# Nanobody variants against a mycobacterial CdiI immunity protein domain

The target is a CdiI immunity protein domain-containing protein from Mycobacteriaceae.

Target sequence: MTDRPGITDSIAARQNMAAAVCEAFGFPREDWPMFARWAAAPLTPHDEEALYQYVDVMIAERCWKPTDDLLSHLIDLEVDGVELTADDIHRFVATLTTGAR

Starting nanobody, numbered sequentially along the chain: EVQLVESGGGVVQPGGSLRLSCAASGFIKFIIIMYWYRQAAGIERELIASIAGGGYAEYVDSVKGRFTISRDNSENTMYLQMNSLRAEDTGLYYCVAFIVIAVGPFEVEAYEYWGQGTLVTVSS

The two are predicted to dock like this:
């Protein structure tokens, strides 16, 4: 995980990625612009916390009403006897959204 | 190991058409998004189109109406149909994808993968 040739300087590519992340995780369409904003620049600590809180809500909804999306698949990894933590999922979403490490 | 392989490049006259393919292979959990980039001589690479897993596609203005991106998830393959080709479309076309893979028994990561590129030449 090192260089990202040709993508790191493209706001359009990062915003397209943010939309794809929202689609994959089943986030409501009205929230996609918030993710596009977060994708345009490095997350501040405030925005990182907002993203984590948002994902916590989405995890809680999936636990109550499962869906067929990537978030539900990540939650269901417990079927192998071990499950991802909320922190693991938060980090994964943040990494995908910003296109970073 | 994950690999992206492009195909379908070639030489075509102005106004002609080509269809590019990009096949992803390896142990893939999920392909989040795929892109087409192109690079003409002396110019930085430019994003031209992208497609998300559910088919949500975006295009830059210079190719809208002429290029169509599509995706076959059952074969992990993306296509770029290029119509009404112009000399300025000449360049090396790269497939790029963000792909989720397993990095341990209970861990996943997403990585950026690039193909080698396929050359498109539009000349009379």
């Amino acid at each position: 995980m090192t260089d990202r040739p040709g993508i790191t300087d493209s706001i359009a590519a990062r915003q397209n990625m943010a939309a794809a992340v929202c689609e994959a995780f089943g986030f409501p369409r009205e929230d996609w612009p918030m993710f596009a904003r977060w994708a345009a620049a490095p997350l501040t600590p405030h925005d990182e916390e907002a993203l984590y809180q948002y994902v916590d809500v989405m995890i809680a909804e999936r636990c109550w009403k499962p869906t067929d999306d990537l978030l539900s698949h990540l939650i269901d990894l417990e079927v192998d006897g071990v499950e991802l933590t909320a922190d693991d999922i938060h980090r994964f979403v943040a990494t995908l959204t910003t296109g970073a490490r | 190991e994950v690999q992206l392989v492009e195909s379908g490049g070639g030489v075509v006259q102005p106004g002609g058409s080509l269809r590019l393919s990009c096949a992803a292979s390896g142990f893939i959990k999920f392909i989040i998004i795929m892109y087409w980039y192109r690079q003409a001589a002396g110019i930085e690479r430019e994003l031209i189109a992208s497609i998300a897993g559910g088919g949500y596609a975006e295009y830059v203005d210079s190719v809208k109406g002429r290029f169509t991106i599509s995706r076959d998830n059952s074969e992990n393959t993306m296509y770029l149909q290029m119509n009404s080709l112009r000399a300025e479309d000449t360049g090396l076309y790269y497939c790029v994808a963000f792909i989720v893979i397993a990095v341990g028994p209970f861990e996943v990561e997403a990585y950026e993968y690039w193909g080698q590129g396929t050359l498109v030449t539009v000349s009379s």

All structures and effects on binding are computed predictions, presumably reasonable but not measured.

## Tyr35 to Ile

Binder Tyr35, in CDR1, rests against target Ala13 and hydrogen-bonds to its backbone. The mutation to Ile is evaluated for its effect on binding, and the predicted call is unfavorable. The mutant cannot be placed reliably on the target, perhaps because a short, branched side chain cannot fill the space of the ring. The starting design remains the running best.

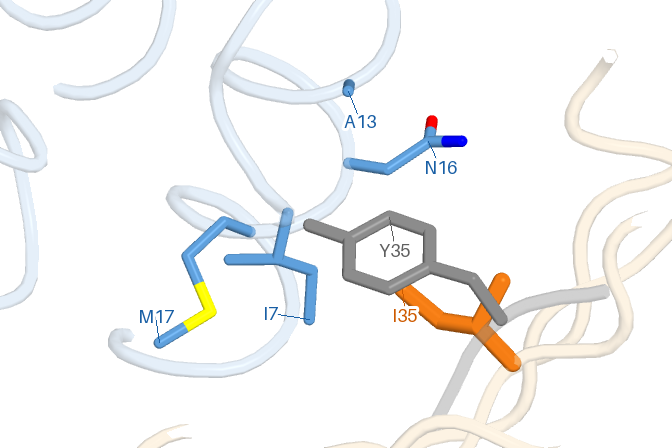
Tyr35 to Ile, with the old side chain in gray, the new one in orange, and target Ile7, Ala13, Asn16 and Met17 in blue. Here and below, any dashes link polar atoms that lie close in one sampled model; the text follows the consensus of the predictions, so the two can differ.

## Gly53 to Asp

Binder Gly53, in CDR2, hydrogen-bonds through its backbone to target Glu23. With Asp here, predicted binding stays about where it was. Asp53 only grazes Glu23, while binder Tyr35 gains contact with target Ile7, which may offset the lost bond. Gly53 is kept.

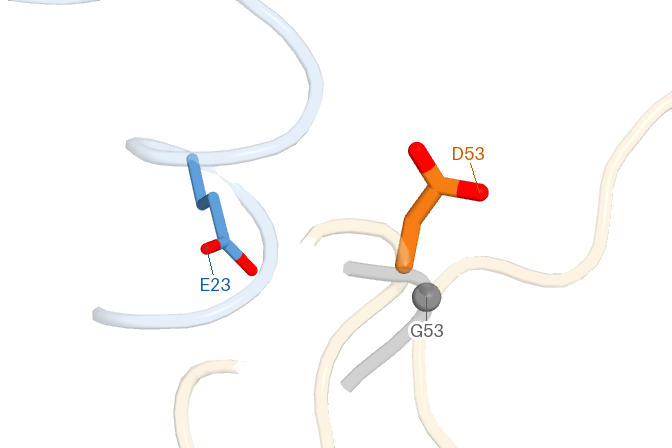
Gly53 to Asp, beside target Glu23.

## Glu112 to Tyr

Binder Glu112, in CDR3, forms a salt bridge with target Arg4 and touches target Ile7. Mutation to Tyr yields a binder predicted to grip the target far more firmly than the running best.

Tyr112 lies against target Arg4, Ile7 and Met17, suggesting that a broad ring suits this partly nonpolar patch better than a charge does. Elsewhere, binder Phe30 reaches target Asp69 and His73, and binder Tyr37 hydrogen-bonds to the backbone of target Thr8. Binder Ile32 and Ile33 give up some packing, and Tyr35 its hydrogen bond. This mutant becomes the running best.

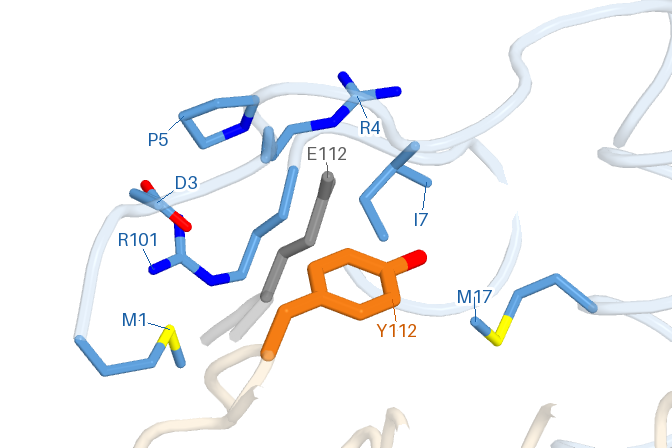
Glu112 to Tyr, among target residues including Arg4, Ile7 and Met17.

## Gly53 to Leu

Binder Gly53 still offers its backbone to target Glu23. Relative to the running best, Leu greatly weakens the modelled association. No dependable binding arrangement emerges. A bulky nonpolar group may be hard to accommodate beside Glu23, where the smaller, polar Asp is tolerated. Gly53 stays.

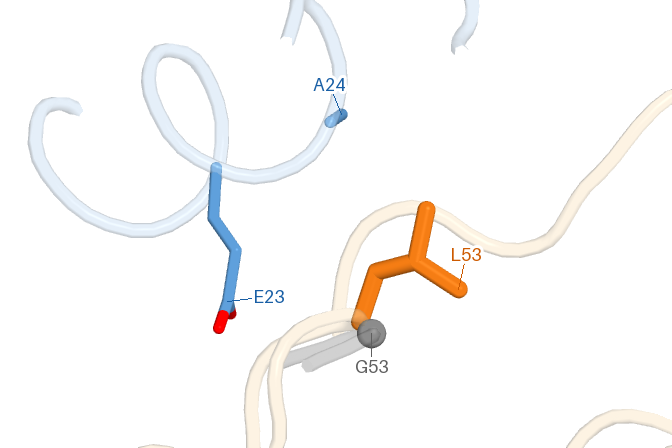
Gly53 to Leu, overlaid on the earlier design's pose, with target Glu23 and Ala24.

## Tyr112 to Ile

Binder Tyr112 spans target Arg4, Ile7 and Met17. The Ile mutant is expected to lose much of its affinity. Its placement is uncertain, and the result suggests that hydrophobicity without the ring's reach is not enough. Tyr112 is retained.

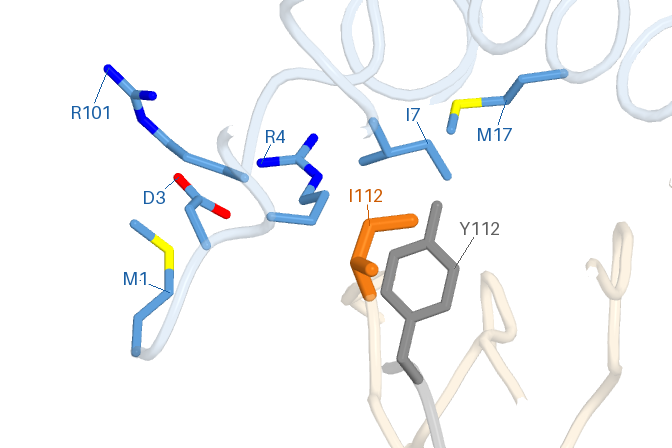
Tyr112 to Ile, with target residues including Arg4, Ile7 and Met17.

## Glu58 to Asn

Binder Glu58, in CDR2, leans on target Asn16. Asn is assessed in its place, and the computed call is strongly unfavorable. Asn58 hydrogen-bonds to Asn16, but binder Phe30 loses target Asp69 and His73, and binder Tyr37 loses its bond to target Thr8. The new bond may come at the price of a poorer overall fit. Glu58 stays.

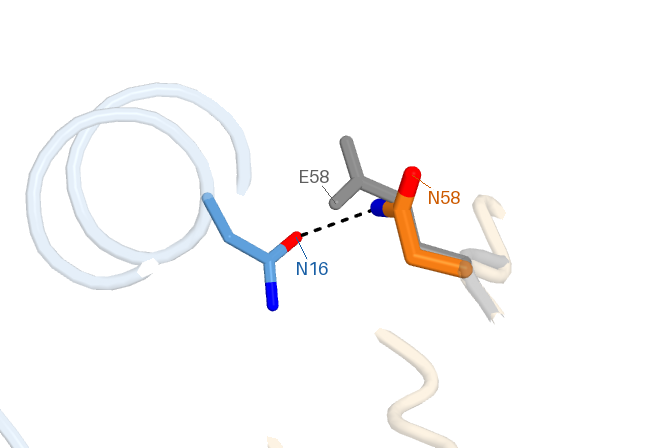
Glu58 to Asn, beside target Asn16.

## Phe98 to Gln

Binder Phe98, in CDR3, sits against Met17 and Leu96 of the target's helices. With Gln, predicted binding drops sharply. The mutant finds no convincing position, plausibly because a polar amide is a poor partner for these nonpolar side chains. Phe98 is kept.

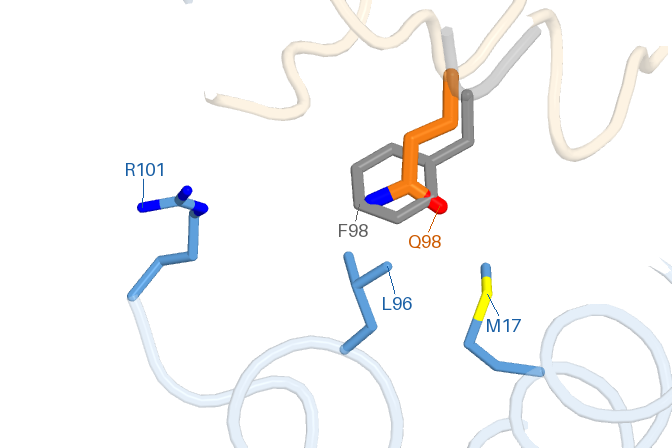
Phe98 to Gln, with target Met17, Leu96 and Arg101.

## Gly55 to Arg

Binder Gly55, in CDR2, only brushes target Glu23. Arg yields a binder expected to hold the target less firmly than the running best. Arg55 lands near target Arg29, so repulsion between like charges is a likely cause. Binder Tyr56 gains target Trp32, but contacts with target Val21, Thr8 and Asn16 are lost. The mutation is dropped.

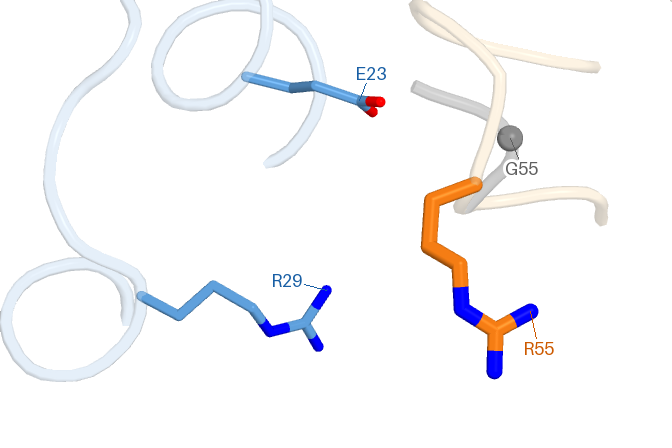
Gly55 to Arg, with target Glu23 and Arg29.

## Tyr35 to Gly

In the running best, binder Tyr35 makes only glancing contact with target Met17. Mutation to Gly greatly weakens the predicted association. Gly35 has no consistent partner, binder Tyr37 loses target Ile7 and Thr8, and binder Tyr112 loses target Arg4. The ring may therefore support neighboring binder residues even when it contributes little direct contact. Tyr35 stays.

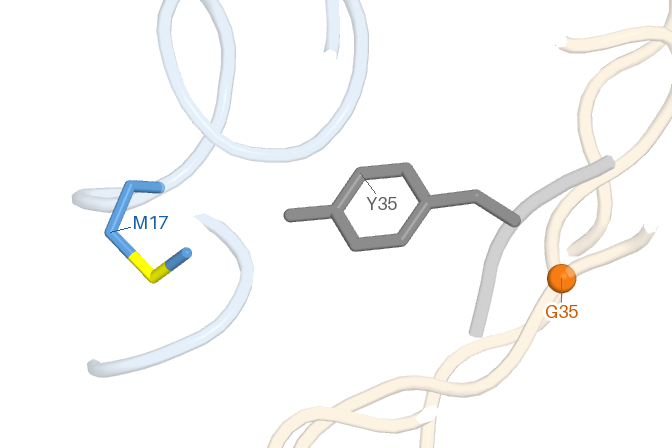
Tyr35 to Gly, beside target Met17.

## Tyr112 to Leu

Leu replaces binder Tyr112, the ring covering target Arg4, Ile7 and Met17. This mutant is predicted to lose a great deal of affinity. As with Ile, its position on the target is unresolved, which again points to a need for a long, flat side chain. Tyr112 is kept.

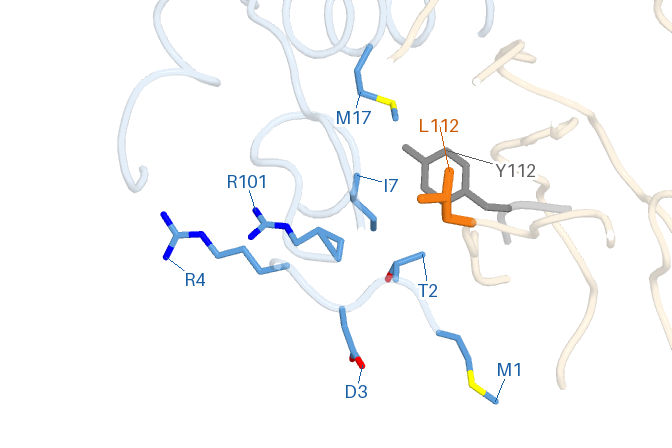
Tyr112 to Leu, among target residues including Arg4, Ile7 and Met17.

## Ala110 to Thr

Binder Ala110, in CDR3, touches target Phe92 and hydrogen-bonds through its backbone to target Arg101. When Thr is evaluated here, the predicted call is strongly unfavorable. Thr110 still meets Phe92, and binder Trp114 gains target Pro5. However, binder Ile32 loses target Val21 and Leu96, and binder Tyr37 its bond to target Thr8. The branched side chain may nudge the binder out of alignment. Ala110 stays.

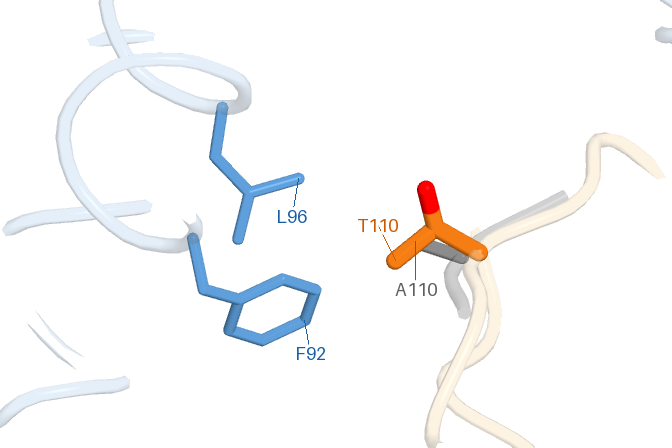
Ala110 to Thr, with target Phe92 and Leu96.

## Val108 to Lys

Binder Val108, in CDR3, nestles against target Leu74 and Phe92. With Lys, computed binding falls steeply. No trustworthy complex results, probably because burying a charge against these hydrophobic residues is costly. Val108 is retained.

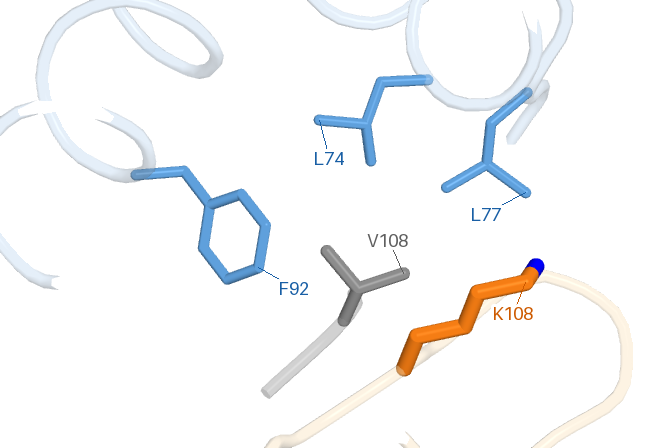
Val108 to Lys, with target Leu74, Leu77 and Phe92.

## Phe98 to Val

Binder Phe98 bridges target Met17 and Leu96. Val yields a binder predicted to grip far less firmly than the running best. The mutant has no well-defined placement. Since neither polar Gln nor small, nonpolar Val substitutes, the site seems to need both size and hydrophobicity. Phe98 stays.

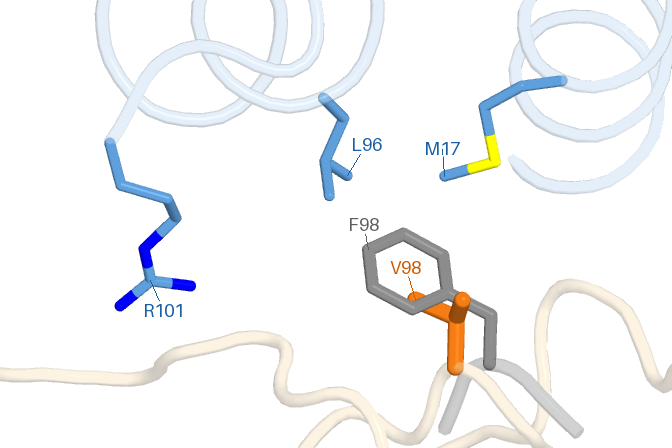
Phe98 to Val, with target Met17, Leu96 and Arg101.

## Tyr113 to Asp

Binder Tyr113, in CDR3, just reaches target Met1. Relative to the running best, Asp leaves the modelled association essentially unaltered. Asp113 makes no lasting contact. Binder Ala102 gains target Leu77, while contacts with target Asp69 and Arg4 lapse. The position appears peripheral, and the mutation is not carried forward.

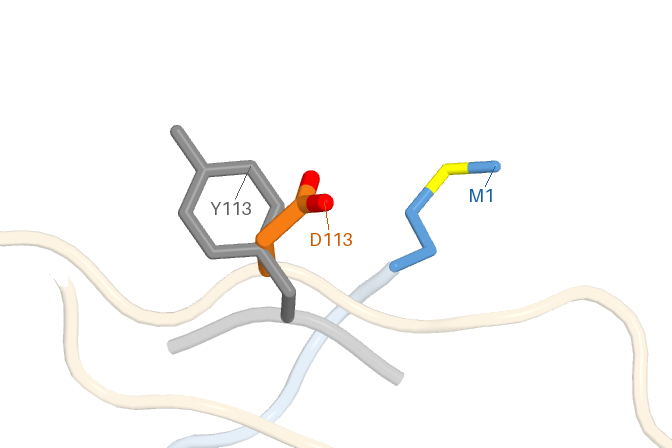
Tyr113 to Asp, beside target Met1.

## Ile33 to Met

Binder Ile33, in CDR1, lies on the target helix at Met17 and Ala20. The Met mutant is expected to lose affinity. Met33 keeps both partners and adds target Asn16, but other binder residues lose contacts with target Asp69, Leu70 and Arg101. The longer, more flexible chain may seat the binder less well. Ile33 is kept.

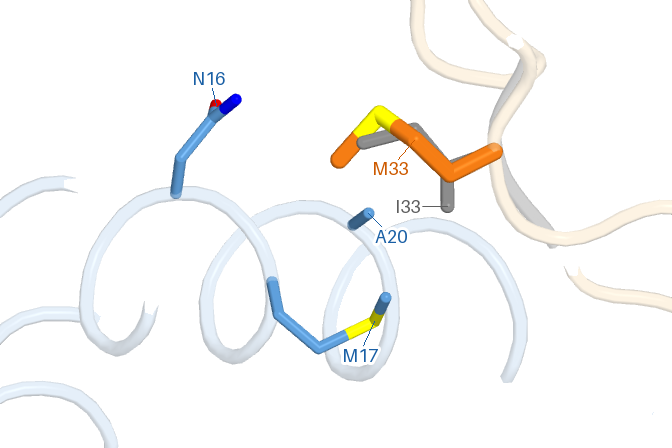
Ile33 to Met, with target Asn16, Met17 and Ala20.

## Phe106 to Arg

Binder Phe106, in CDR3, contacts Val82 in a target loop. Arg is evaluated at this position, and the predicted call is favorable.

Arg106 keeps the Val82 contact and forms a salt bridge with target Asp88. Its hydrocarbon stem probably replaces some of the ring's packing, while the charge pair seems to outweigh the nearness of target Arg91. Binder Lys29, Pro105 and Val108 gain target Leu77, Val82 and Leu84, respectively, although hydrogen bonds to target Thr8 and Asn16 are lost. This mutant becomes the running best.

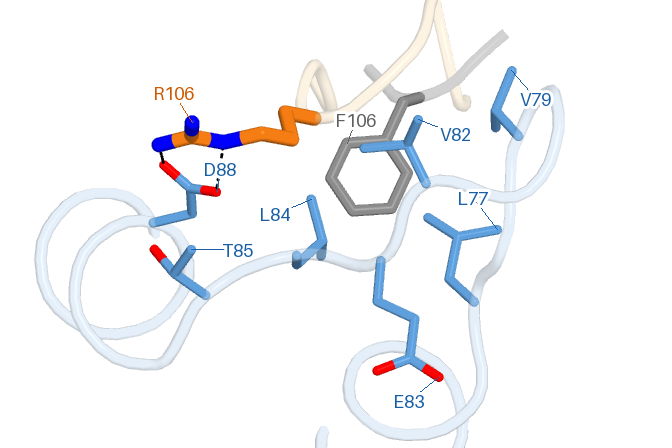
Phe106 to Arg, among target residues including Val82, Leu84 and Asp88.

## Phe30 to Trp

Binder Phe30, in CDR1, rests among target Ala24, Asp69, Leu70 and His73. With Trp, predicted binding goes up. Trp30 has the same partners, and its larger ring may cover them more fully. Binder Tyr37 now hydrogen-bonds to both the backbone and side chain of target Thr8, and binder Ser50 regains its bond to target Asn16. This mutant becomes the running best.

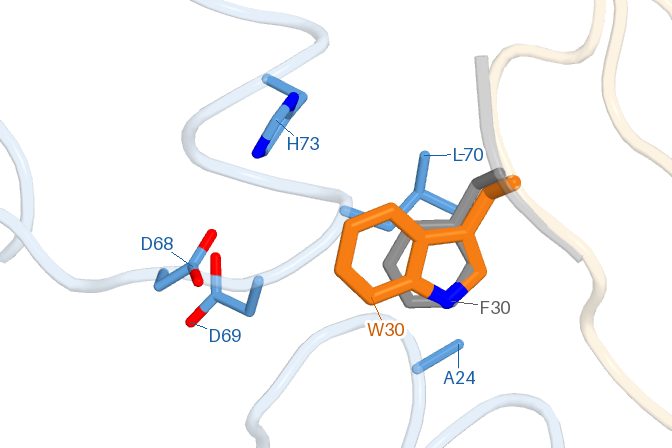
Phe30 to Trp, with target Ala24, Asp68, Asp69, Leu70 and His73.

## Glu109 to Ile

Binder Glu109, in CDR3, skims target Phe92. Ile yields a binder predicted to grip about as firmly as the running best. Ile109 likewise hardly meets Phe92, so its hydrophobic surface probably goes unused. Glu109 is retained.

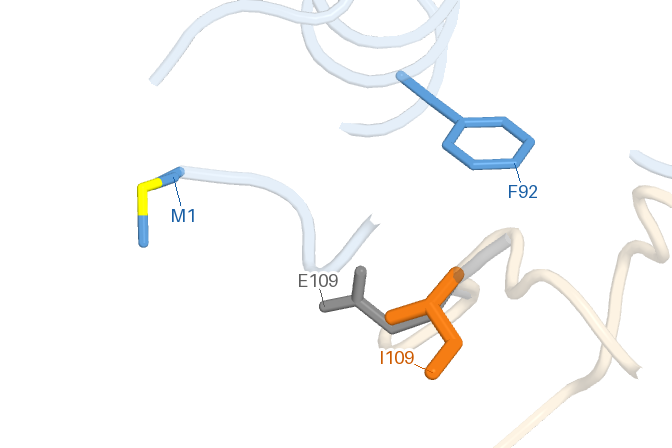
Glu109 to Ile, with target Met1 and Phe92.

## Glu58 to Thr

Binder Glu58 now has only marginal contact with target Asn16. Relative to the running best, Thr does not appreciably alter the computed association. Its contact is equally faint, suggesting that the charge is dispensable here. The local contacts do not explain why Thr is tolerated when Asn, in an earlier background, is not. Glu58 stays.

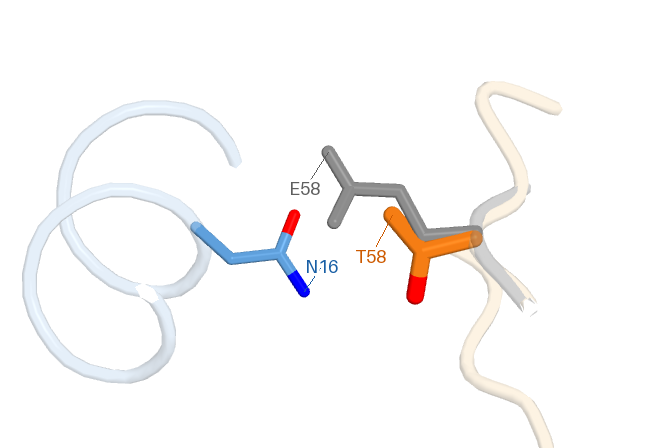
Glu58 to Thr, beside target Asn16.

## The overall best design

The best design combines Glu112 to Tyr, Phe106 to Arg and Phe30 to Trp. It is predicted to bind far better than the start, with a confidently modelled interface.

Final sequence: EVQLVESGGGVVQPGGSLRLSCAASGFIKWIIIMYWYRQAAGIERELIASIAGGGYAEYVDSVKGRFTISRDNSENTMYLQMNSLRAEDTGLYYCVAFIVIAVGPREVEAYYYWGQGTLVTVSS

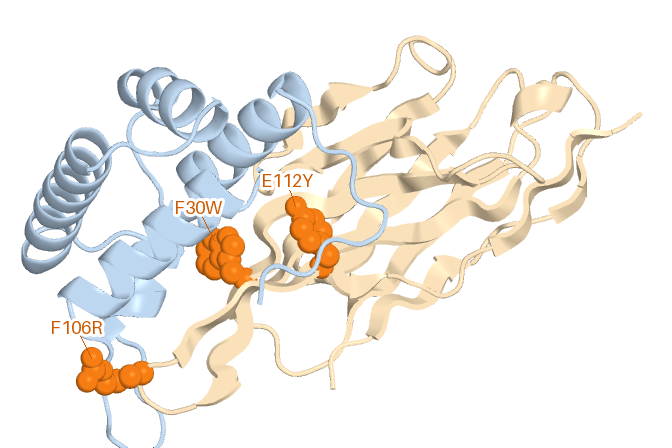
The final complex, with the target in pale blue, the binder in pale orange, and side chains that differ from the start as orange spheres.

## What this target wants from a binder

The predictions favor a largely hydrophobic interface anchored by aromatic rings. Binder Trp30 covers the patch around target Leu70 and His73, Phe98 meets target Met17 and Leu96, and Tyr112 spans target Arg4, Ile7 and Met17. Compact nonpolar residues fill in around them, with binder Ile32 and Ile33 near target Ala20, and binder Val100, Val108 and Ala110 around target Phe92.

Polar groups are favored where they have a partner. Binder Arg106 pairs with target Asp88, Tyr37 with target Thr8, Ser50 with target Asn16, and the backbones of Gly53 and Gly54 with target Glu23. Binder Tyr35 is worth keeping as a probable support, whereas positions 109 and 113 tolerate the substitutions tried.

The predictions disfavor replacing the binder's rings at 35, 98 or 112 with smaller side chains, and placing positive charge at 108 or 55. They also disfavor Leu at 53, Thr at 110, Met at 33 and Asn at 58. An added local contact appears to help only if the rest of the interface stays well seated.